# Editing a nanobody against 8-oxo-dGTP diphosphatase

The target, 8-oxo-dGTP diphosphatase from Bacteroidota: MKHYKVVAAVIEHEGAVLCTQKGEHNYPYLSYKYEFPGGKVEHGERDEDALIREIDEELALCIRVNRKIAVVNHQYPDFMITLTAFHCNSTSREVTLVEHLHAVWLPKEKLKTLAWAAADQPILQYL

The starting nanobody: QVQLQESGGGLVQPGGSLRLSCAASGTTSNLDEIGWYRQAPGKERELVASITKEGTMVYAESVEGRFTISRDNVKNTLYLQMNSLKPEDTAMYYCRDLDSDSWGQGTQVTVSS

Here is the predicted structure of the unmutated complex.
Amino acid sequence: MKHYKVVAAVIEHEGAVLCTQKGEHNYPYLSYKYEFPGGKVEHGERDEDALIREIDEELALCIRVNRKIAVVNHQYPDFMITLTAFHCNSTSREVTLVEHLHAVWLPKEKLKTLAWAAADQPILQYL
Amino acid sequence: QVQLQESGGGLVQPGGSLRLSCAASGTTSNLDEIGWYRQAPGKERELVASITKEGTMVYAESVEGRFTISRDNVKNTLYLQMNSLKPEDTAMYYCRDLDSDSWGQGTQVTVSS
């Protein structure tokens, strides 16, 4: 089974956390789910550098990566994922949605009102 | 509905290991997501690790690579293998059923030379 290792950014600005929604996906269990944005680490790339690159590409948002907060191991029906979550800050809430359907900034206590992708859900327990 | 009882705590030296157990009884068919929390004196309880019945695991950064959570769905028992223990791991450790918000009474872990 294919195993993806990805990094995800929990981006905070003035007490709110960025939540991004996937569009329609070939795997139905990912369609329209909320996620913390991020992606795969390229060969030879540091985790923090991968996050900065992915967030810039996906959202045109500049972030500072602060620290690793949690690691999730999850098996989806079609693949396995190890998702490493990092706390990040941004100086702005302005985003450009290149690939995501929707984005919202929510205070931490409202995060569980969203329908999160299964691998992202456990991260909420650390915020 | 679910009753949780922790065991396995104790006094160990830095670098040592402990294995915590949490026995669940009562309405155990509801044990979807269960985890270990800890509370050090003067601090808030924090999630150390959790696991779902499907095997999805999450670890706090501070314990990743040192602690391993597991569960036995036949015995309805949750485990936490704690290796390479540090003084910072000293805390009361609690088992929690995250869905019902049920807590055990806790087991003390003390890491001291």

Numbering runs sequentially along each chain. All structures here, and all verdicts on whether an edit helped binding, came from computation rather than measurement.

The site comprised a target strand, Lys68 to Gln75, and a helical patch of Pro122, Gln125 and Tyr126. Binder residues Met57, Tyr59 and Glu61 paired backbone to backbone with the target's Asn73, Val71 and Ile69, as neighboring strands do in a sheet. On the helical side, the binder's Leu47, Val58, Ala60 and Leu98 rested against the patch. Positions 50 to 59 belong to CDR2, 33 and 34 to CDR1, and 96 and 98 to CDR3. Every edit was made to the binder.

## Trial 1

Arginine went in place of Met57, lysine in place of Val58 and valine in place of Arg96. Met57 had paired with target Asn73, Val58 had packed against target Val72, Pro122 and Tyr126, and Arg96 had no consistent contact. The modelled interaction became much weaker, with no reliable pose. Burying a charge at 58 may have been costly, though it was not tested alone.

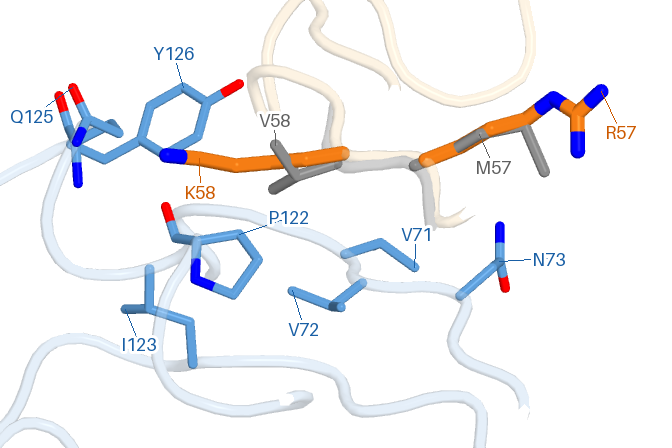
Lys58 and Arg57 overlaid on the earlier pose near target Val72, Asn73 and Tyr126, with old side chains gray, new ones orange and target residues blue. Here and below, any dashes link polar atoms that lie close in one sampled model; a bond that most other predictions lack is treated as absent in the text.

## Trial 2

This trial put tryptophan in place of Thr56, tyrosine in place of Met57 and tryptophan in place of Val58. Thr56 had packed against and hydrogen-bonded to target His74, and the other two lay along the same strand. A large predicted loss followed, and the binder could not be placed with confidence. Consecutive aromatic rings probably crowded the strand pairing.

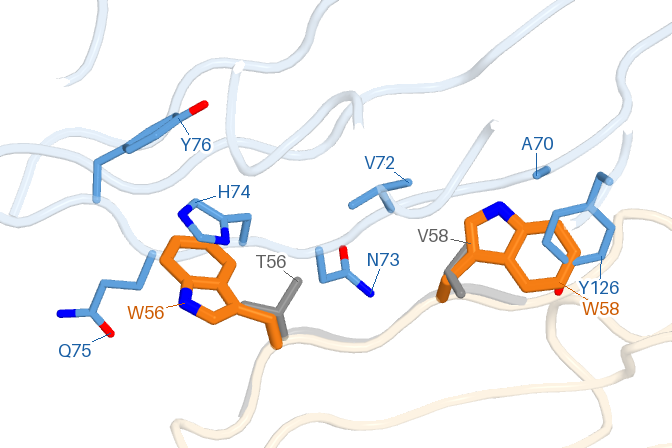
Trp56 and Trp58 overlaid on the earlier pose near target Val72, His74 and Tyr126.

## Trial 3

The only edit was tryptophan in place of Met57, whose backbone had bonded to target Asn73. It was computed to be unfavorable. No dependable pose emerged, suggesting that the bulky ring sat poorly beside the paired strands.

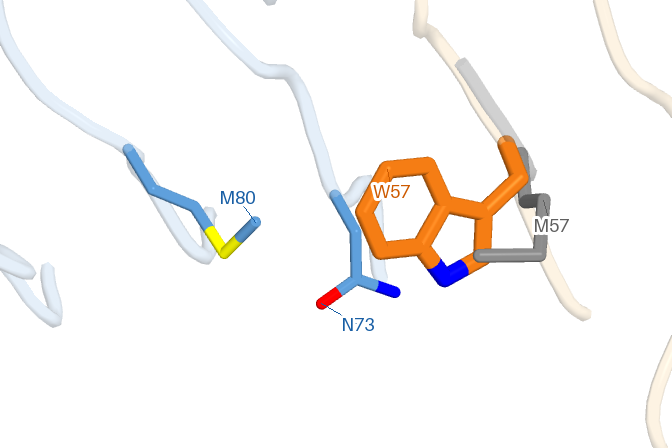
Trp57 with target Asn73 and Met80.

## Trial 4

Phenylalanine went in place of Met57, proline in place of Val58 and aspartate in place of Tyr59. This stretch had bonded to the backbone of target Asn73 and Val71 and packed against Val72. By the model, the variant was far less likely to bind, and its position was uncertain. Proline and aspartate both suit strands poorly, which may have undone the pairing.

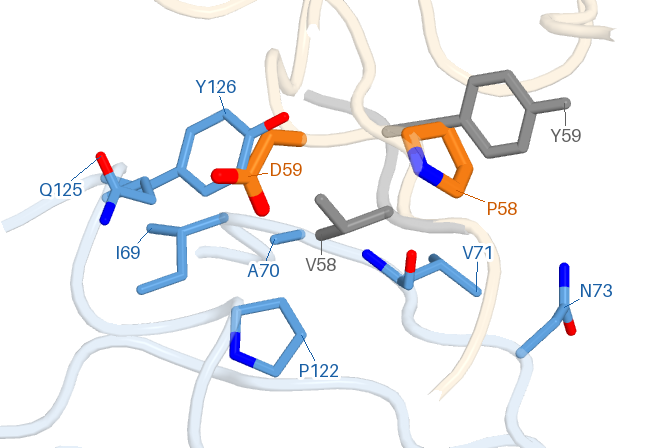
Pro58 and Asp59 overlaid on the earlier pose near target Val71, Pro122 and Tyr126.

## Trial 5

Threonine was tried in place of Met57, which had held target Asn73 through its backbone alone. The modelled interaction grew much stronger. Thr57 kept the backbone bond and added a side-chain hydrogen bond to Asn73. A short, polar residue that favors strands probably complemented the target's amide better than methionine had. This became the running best.

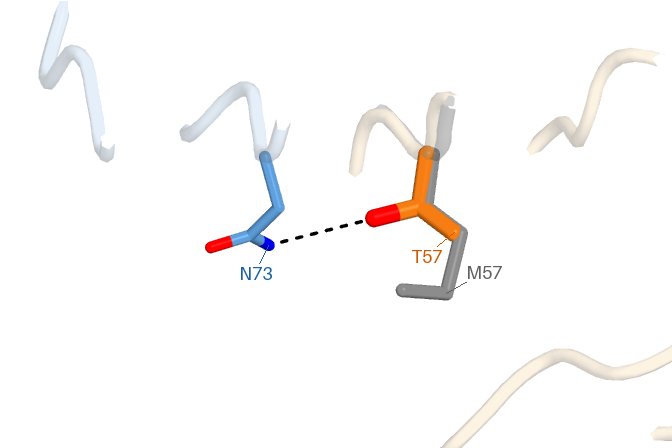
Thr57 with target Asn73.

## Trial 6

Aspartate went in place of Ser50, which had only grazed target Gln125. The result was a large predicted loss. Contact with Gln125 remained marginal and did not account for the drop; an unpartnered charge near the interface is one possible cause.

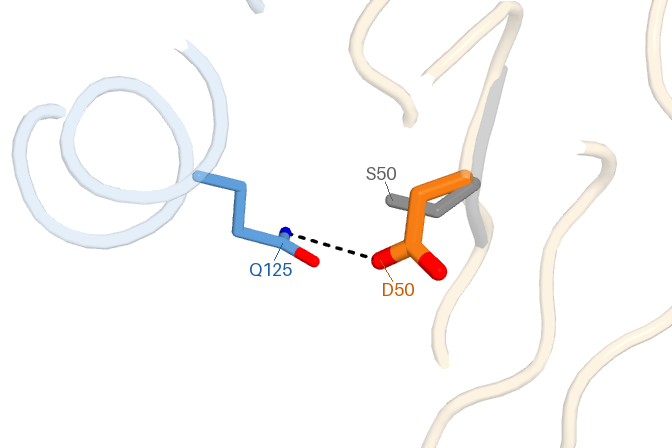
Asp50 with target Gln125.

## Trial 7

The edits were valine in place of Glu33, asparagine in place of Ser50 and isoleucine in place of Thr57. In the running best, Glu33 hydrogen-bonded to target Gln125, Ser50 brushed it, and Thr57 bonded to target Asn73. The combination was computed to be strongly unfavorable and gave no trustworthy pose. Neither valine nor isoleucine can form a side-chain hydrogen bond, which may have contributed.

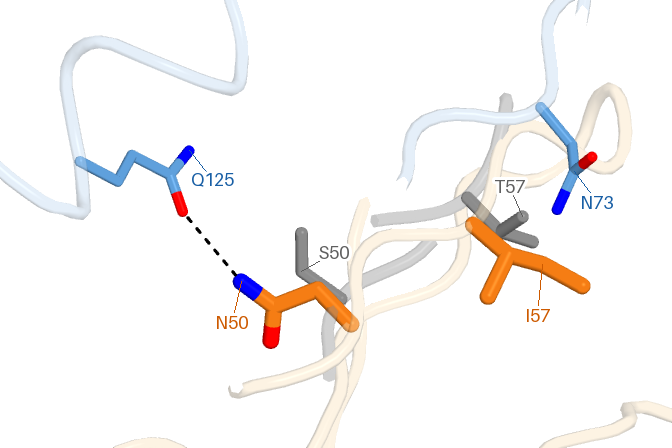
Ile57 and Asn50 with target Asn73 and Gln125.

## Trial 8

Threonine went in place of Ser50, tryptophan in place of Val58 and glutamine in place of Leu98. Ser50 and Leu98 had lightly touched target Gln125, while Val58 sat between strand and helix. Predicted binding fell sharply, and no pose was convincing. Crowding at 58 was a plausible cause, although the other edits could have shared the blame.

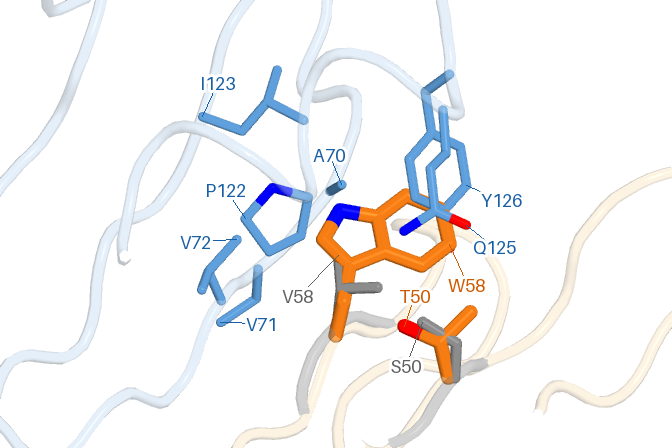
Trp58 and Thr50 overlaid on the earlier pose near target Val72, Gln125 and Tyr126.

## Trial 9

Isoleucine was put in place of Gly55, which had made only glancing contact with target Asn73. The modelled interaction weakened greatly, yet that contact stayed as it was. The cause may have lain within the binder, since glycine allows loop turns that a branched residue resists.

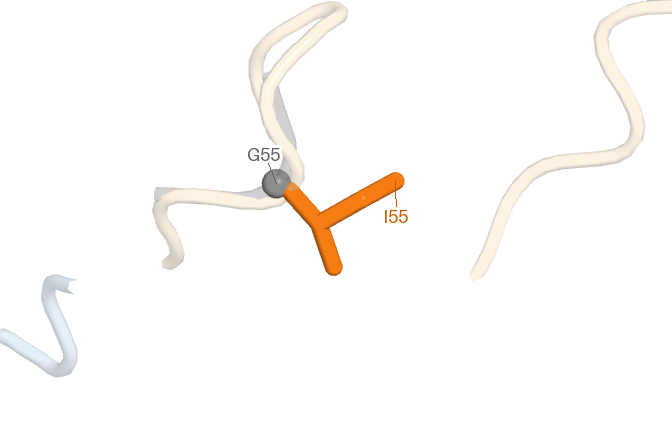
Ile55, with no target residue near enough to draw.

## Trial 10

This trial combined asparagine in place of Ser50, glutamine in place of Gly55 and threonine in place of Val58. The first two had skimmed target Gln125 and Asn73 respectively, and Val58 had packed against target Val72, Pro122 and Tyr126. The model rated binding far less likely and found no reliable placement. Losing the glycine or putting a hydroxyl among nonpolar groups could each have mattered.

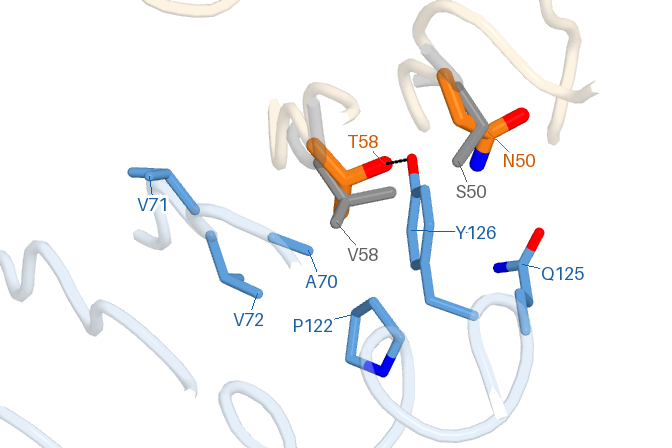
Thr58 and Asn50 with target Val72, Gln125 and Tyr126.

## Trial 11

Proline alone went in place of Val58, the residue lodged against target Val72, Pro122 and Tyr126. A large predicted loss came with an unsettled pose. Proline lacks a backbone NH and restricts the chain, so it probably distorted the segment that paired with the target.

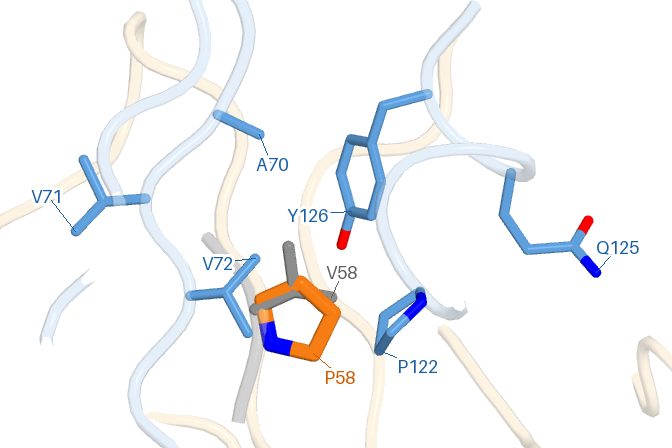
Pro58 with target Val72, Pro122 and Tyr126.

## Trial 12

Leucine was tried in place of Ile34, which had no regular target contact. The modelled interaction was essentially unchanged. Leu34 also stayed clear of the target, as might be expected of a conservative swap away from the interface. Binder Ser50 gained a hydrogen bond to target Gln125 without evident benefit, and the edit was not kept.

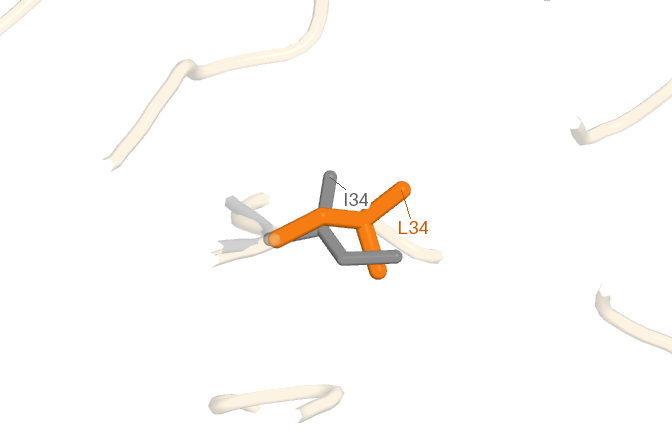
Leu34, with no target residue near enough to draw.

## Trial 13

Isoleucine went in place of Thr56, arginine in place of Tyr59 and phenylalanine in place of Leu98. The old residues had respectively bonded to target His74, paired with Val71 and brushed Gln125. Together the edits were computed to be highly unfavorable, leaving the pose in doubt. Removing the hydroxyl at 56 or adding charge at 59 may have hurt, but neither was isolated.

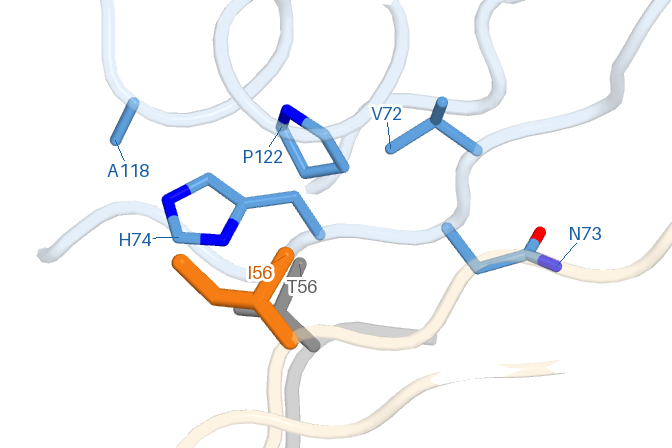
Ile56 with target Val72, Asn73 and His74.

## Trial 14

The single edit was tryptophan in place of Val58, which had packed against target Val72, Pro122 and Tyr126. The variant was much less likely to bind, by the model, and had no credible pose. The space between strand and helix appeared too tight for this ring, which could have sufficed to sink trials 2 and 8.

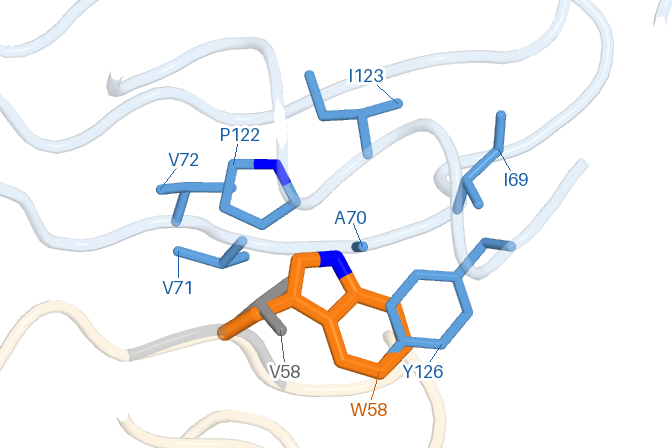
Trp58 overlaid on the earlier pose near target Val72, Pro122 and Tyr126.

## Trial 15

Asparagine went in place of both Ser50 and Gly55, and phenylalanine in place of Tyr59. The first two had sat at the fringe, by target Gln125 and Asn73, while Tyr59 paired with target Val71. The predicted loss was large. Those contacts all survived, but binder Ala60 stopped packing against target Tyr126. So small a change explained little, though other single edits at 50 and 55 had also been costly.

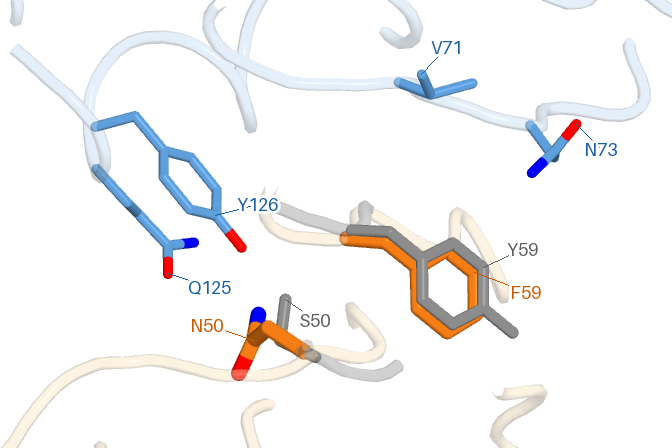
Phe59 and Asn50 with target Val71, Gln125 and Tyr126.

## Trial 16

Asparagine went in place of both Thr56 and Thr57, and methionine in place of Tyr59. These had engaged target His74, Asn73 and Val71 respectively. The modelled interaction became stronger. Asn56 still packed against His74, but its hydrogen bond now went to the backbone of target Gln75. Asn57 kept both kinds of bond to Asn73, and Met59 kept the pairing with Val71. The amide at 56 may have secured the strand's end, though no edit could be credited separately. All three entered the running best.

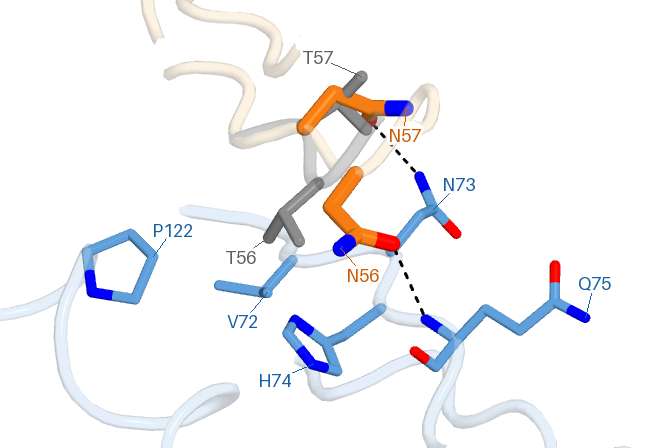
Asn56 and Asn57 with target Asn73, His74 and Gln75.

## Trial 17

The edits were arginine in place of Glu33, isoleucine in place of Ser50 and serine in place of Leu98, all of which had been in slight contact with target Gln125. Predicted binding dropped steeply. Arg33 and Ile50 remained marginal, Ser98 lost touch, and binder Tyr37 lost its hydrogen bond to Gln125. A new bond from the backbone of binder Val48 to target Tyr126 evidently did not compensate for the disturbance around Gln125.

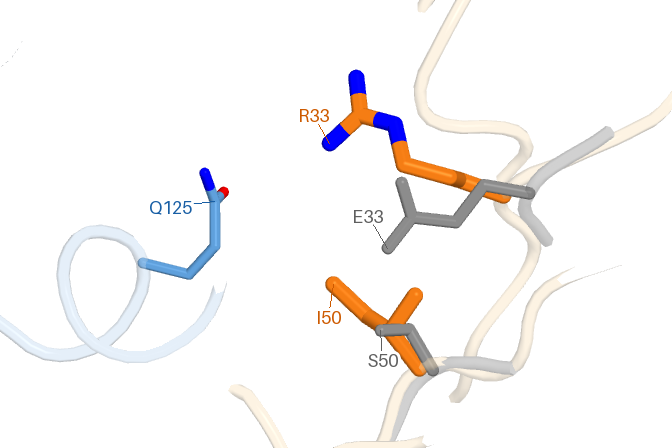
Arg33 and Ile50 with target Gln125.

## Trial 18

Alanine went in place of Val58, tyrosine in place of Met59 and phenylalanine in place of Leu98. Val58 had packed against target Val72, Pro122 and Tyr126, Met59 had paired with Val71, and Leu98 had grazed Gln125. The set was computed to be favorable and became the running best.

Ala58 gave up Pro122 but still packed against Val72 and Tyr126, and its backbone now bonded to Tyr126. Binder Ser50 also bonded to Tyr126, through backbone and side chain. Phe98 packed against Gln125, and the restored Tyr59 kept the strand pairing. Binder Tyr37 and Ala60 lost their hydrogen bonds to Gln125 and Tyr126 respectively. The smaller residue at 58 may have let Tyr126 settle differently while the ring at 98 covered Gln125, but their effects were not separated.

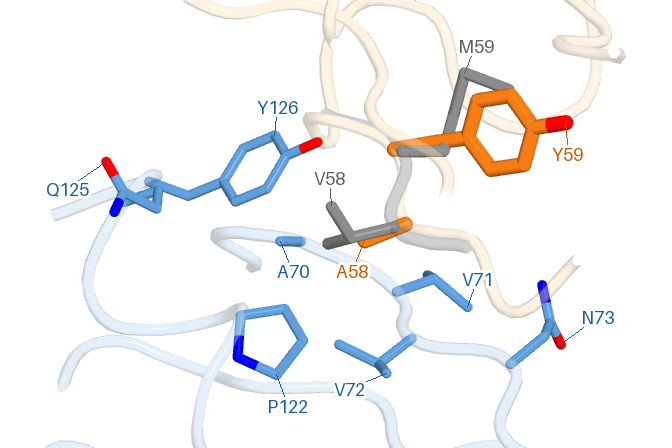
Ala58 and Tyr59 with target Val71, Val72 and Tyr126.

## Trial 19

Tyrosine went in place of Asn57, glycine in place of Ala58 and isoleucine in place of Tyr59. The old residues had respectively bonded to target Asn73, packed against Val72 and Tyr126, and paired with Val71. The modelled interaction weakened. The backbone bonds held, but Tyr57 traded the side-chain hydrogen bond to Asn73 for packing, and Gly58 no longer packed at all. Those losses probably outweighed a new salt bridge between binder Glu64 and target Lys68.

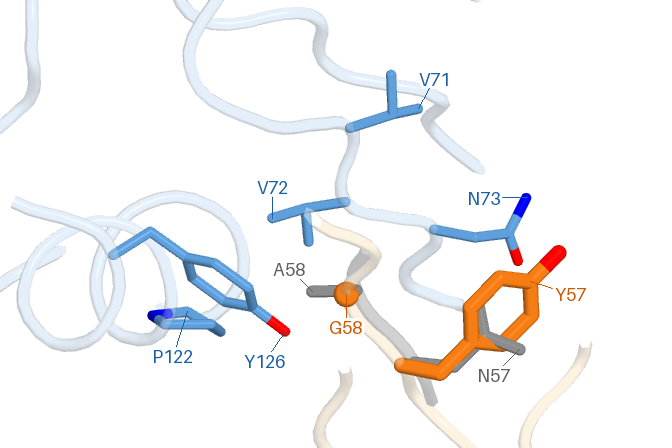
Gly58 and Tyr57 with target Val72, Asn73 and Tyr126.

## What this target wants

The best design overall came from trial 18: QVQLQESGGGLVQPGGSLRLSCAASGTTSNLDEIGWYRQAPGKERELVASITKEGNNAYAESVEGRFTISRDNVKNTLYLQMNSLKPEDTAMYYCRDFDSDSWGQGTQVTVSS

It differed from the start by asparagine in place of both Thr56 and Met57, alanine in place of Val58 and phenylalanine in place of Leu98. Its predicted binding was much stronger, and its interface was modelled with confidence.

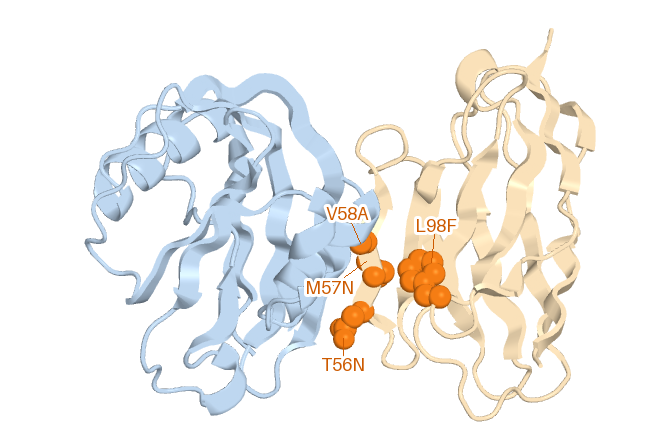
The final complex, with the target pale blue, the binder pale orange and side chains that differ from the start as orange spheres.

The predictions favored backbone pairing from binder positions 57, 59 and 61 to target Asn73, Val71 and Ile69. At 57 they preferred a short polar side chain, threonine or asparagine, that could also bond to Asn73. Position 56 did well with a similar residue against target His74. Position 58 suited a small nonpolar side chain, alanine or valine, against target Val72 and Tyr126, while 59 accepted tyrosine or methionine.

The rest of the modelled interface rested on binder Leu47, Ser50, Ala60 and Phe98 around target Gln125 and Tyr126, with Glu61 and Glu64 packed along the target strand. The predictions favored keeping Ser50 and Gly55, since every variant that replaced either fared far worse. They argued against tryptophan or proline at 58, tryptophan at 57, aspartate at 50 and isoleucine at 55, each of which was unfavorable on its own.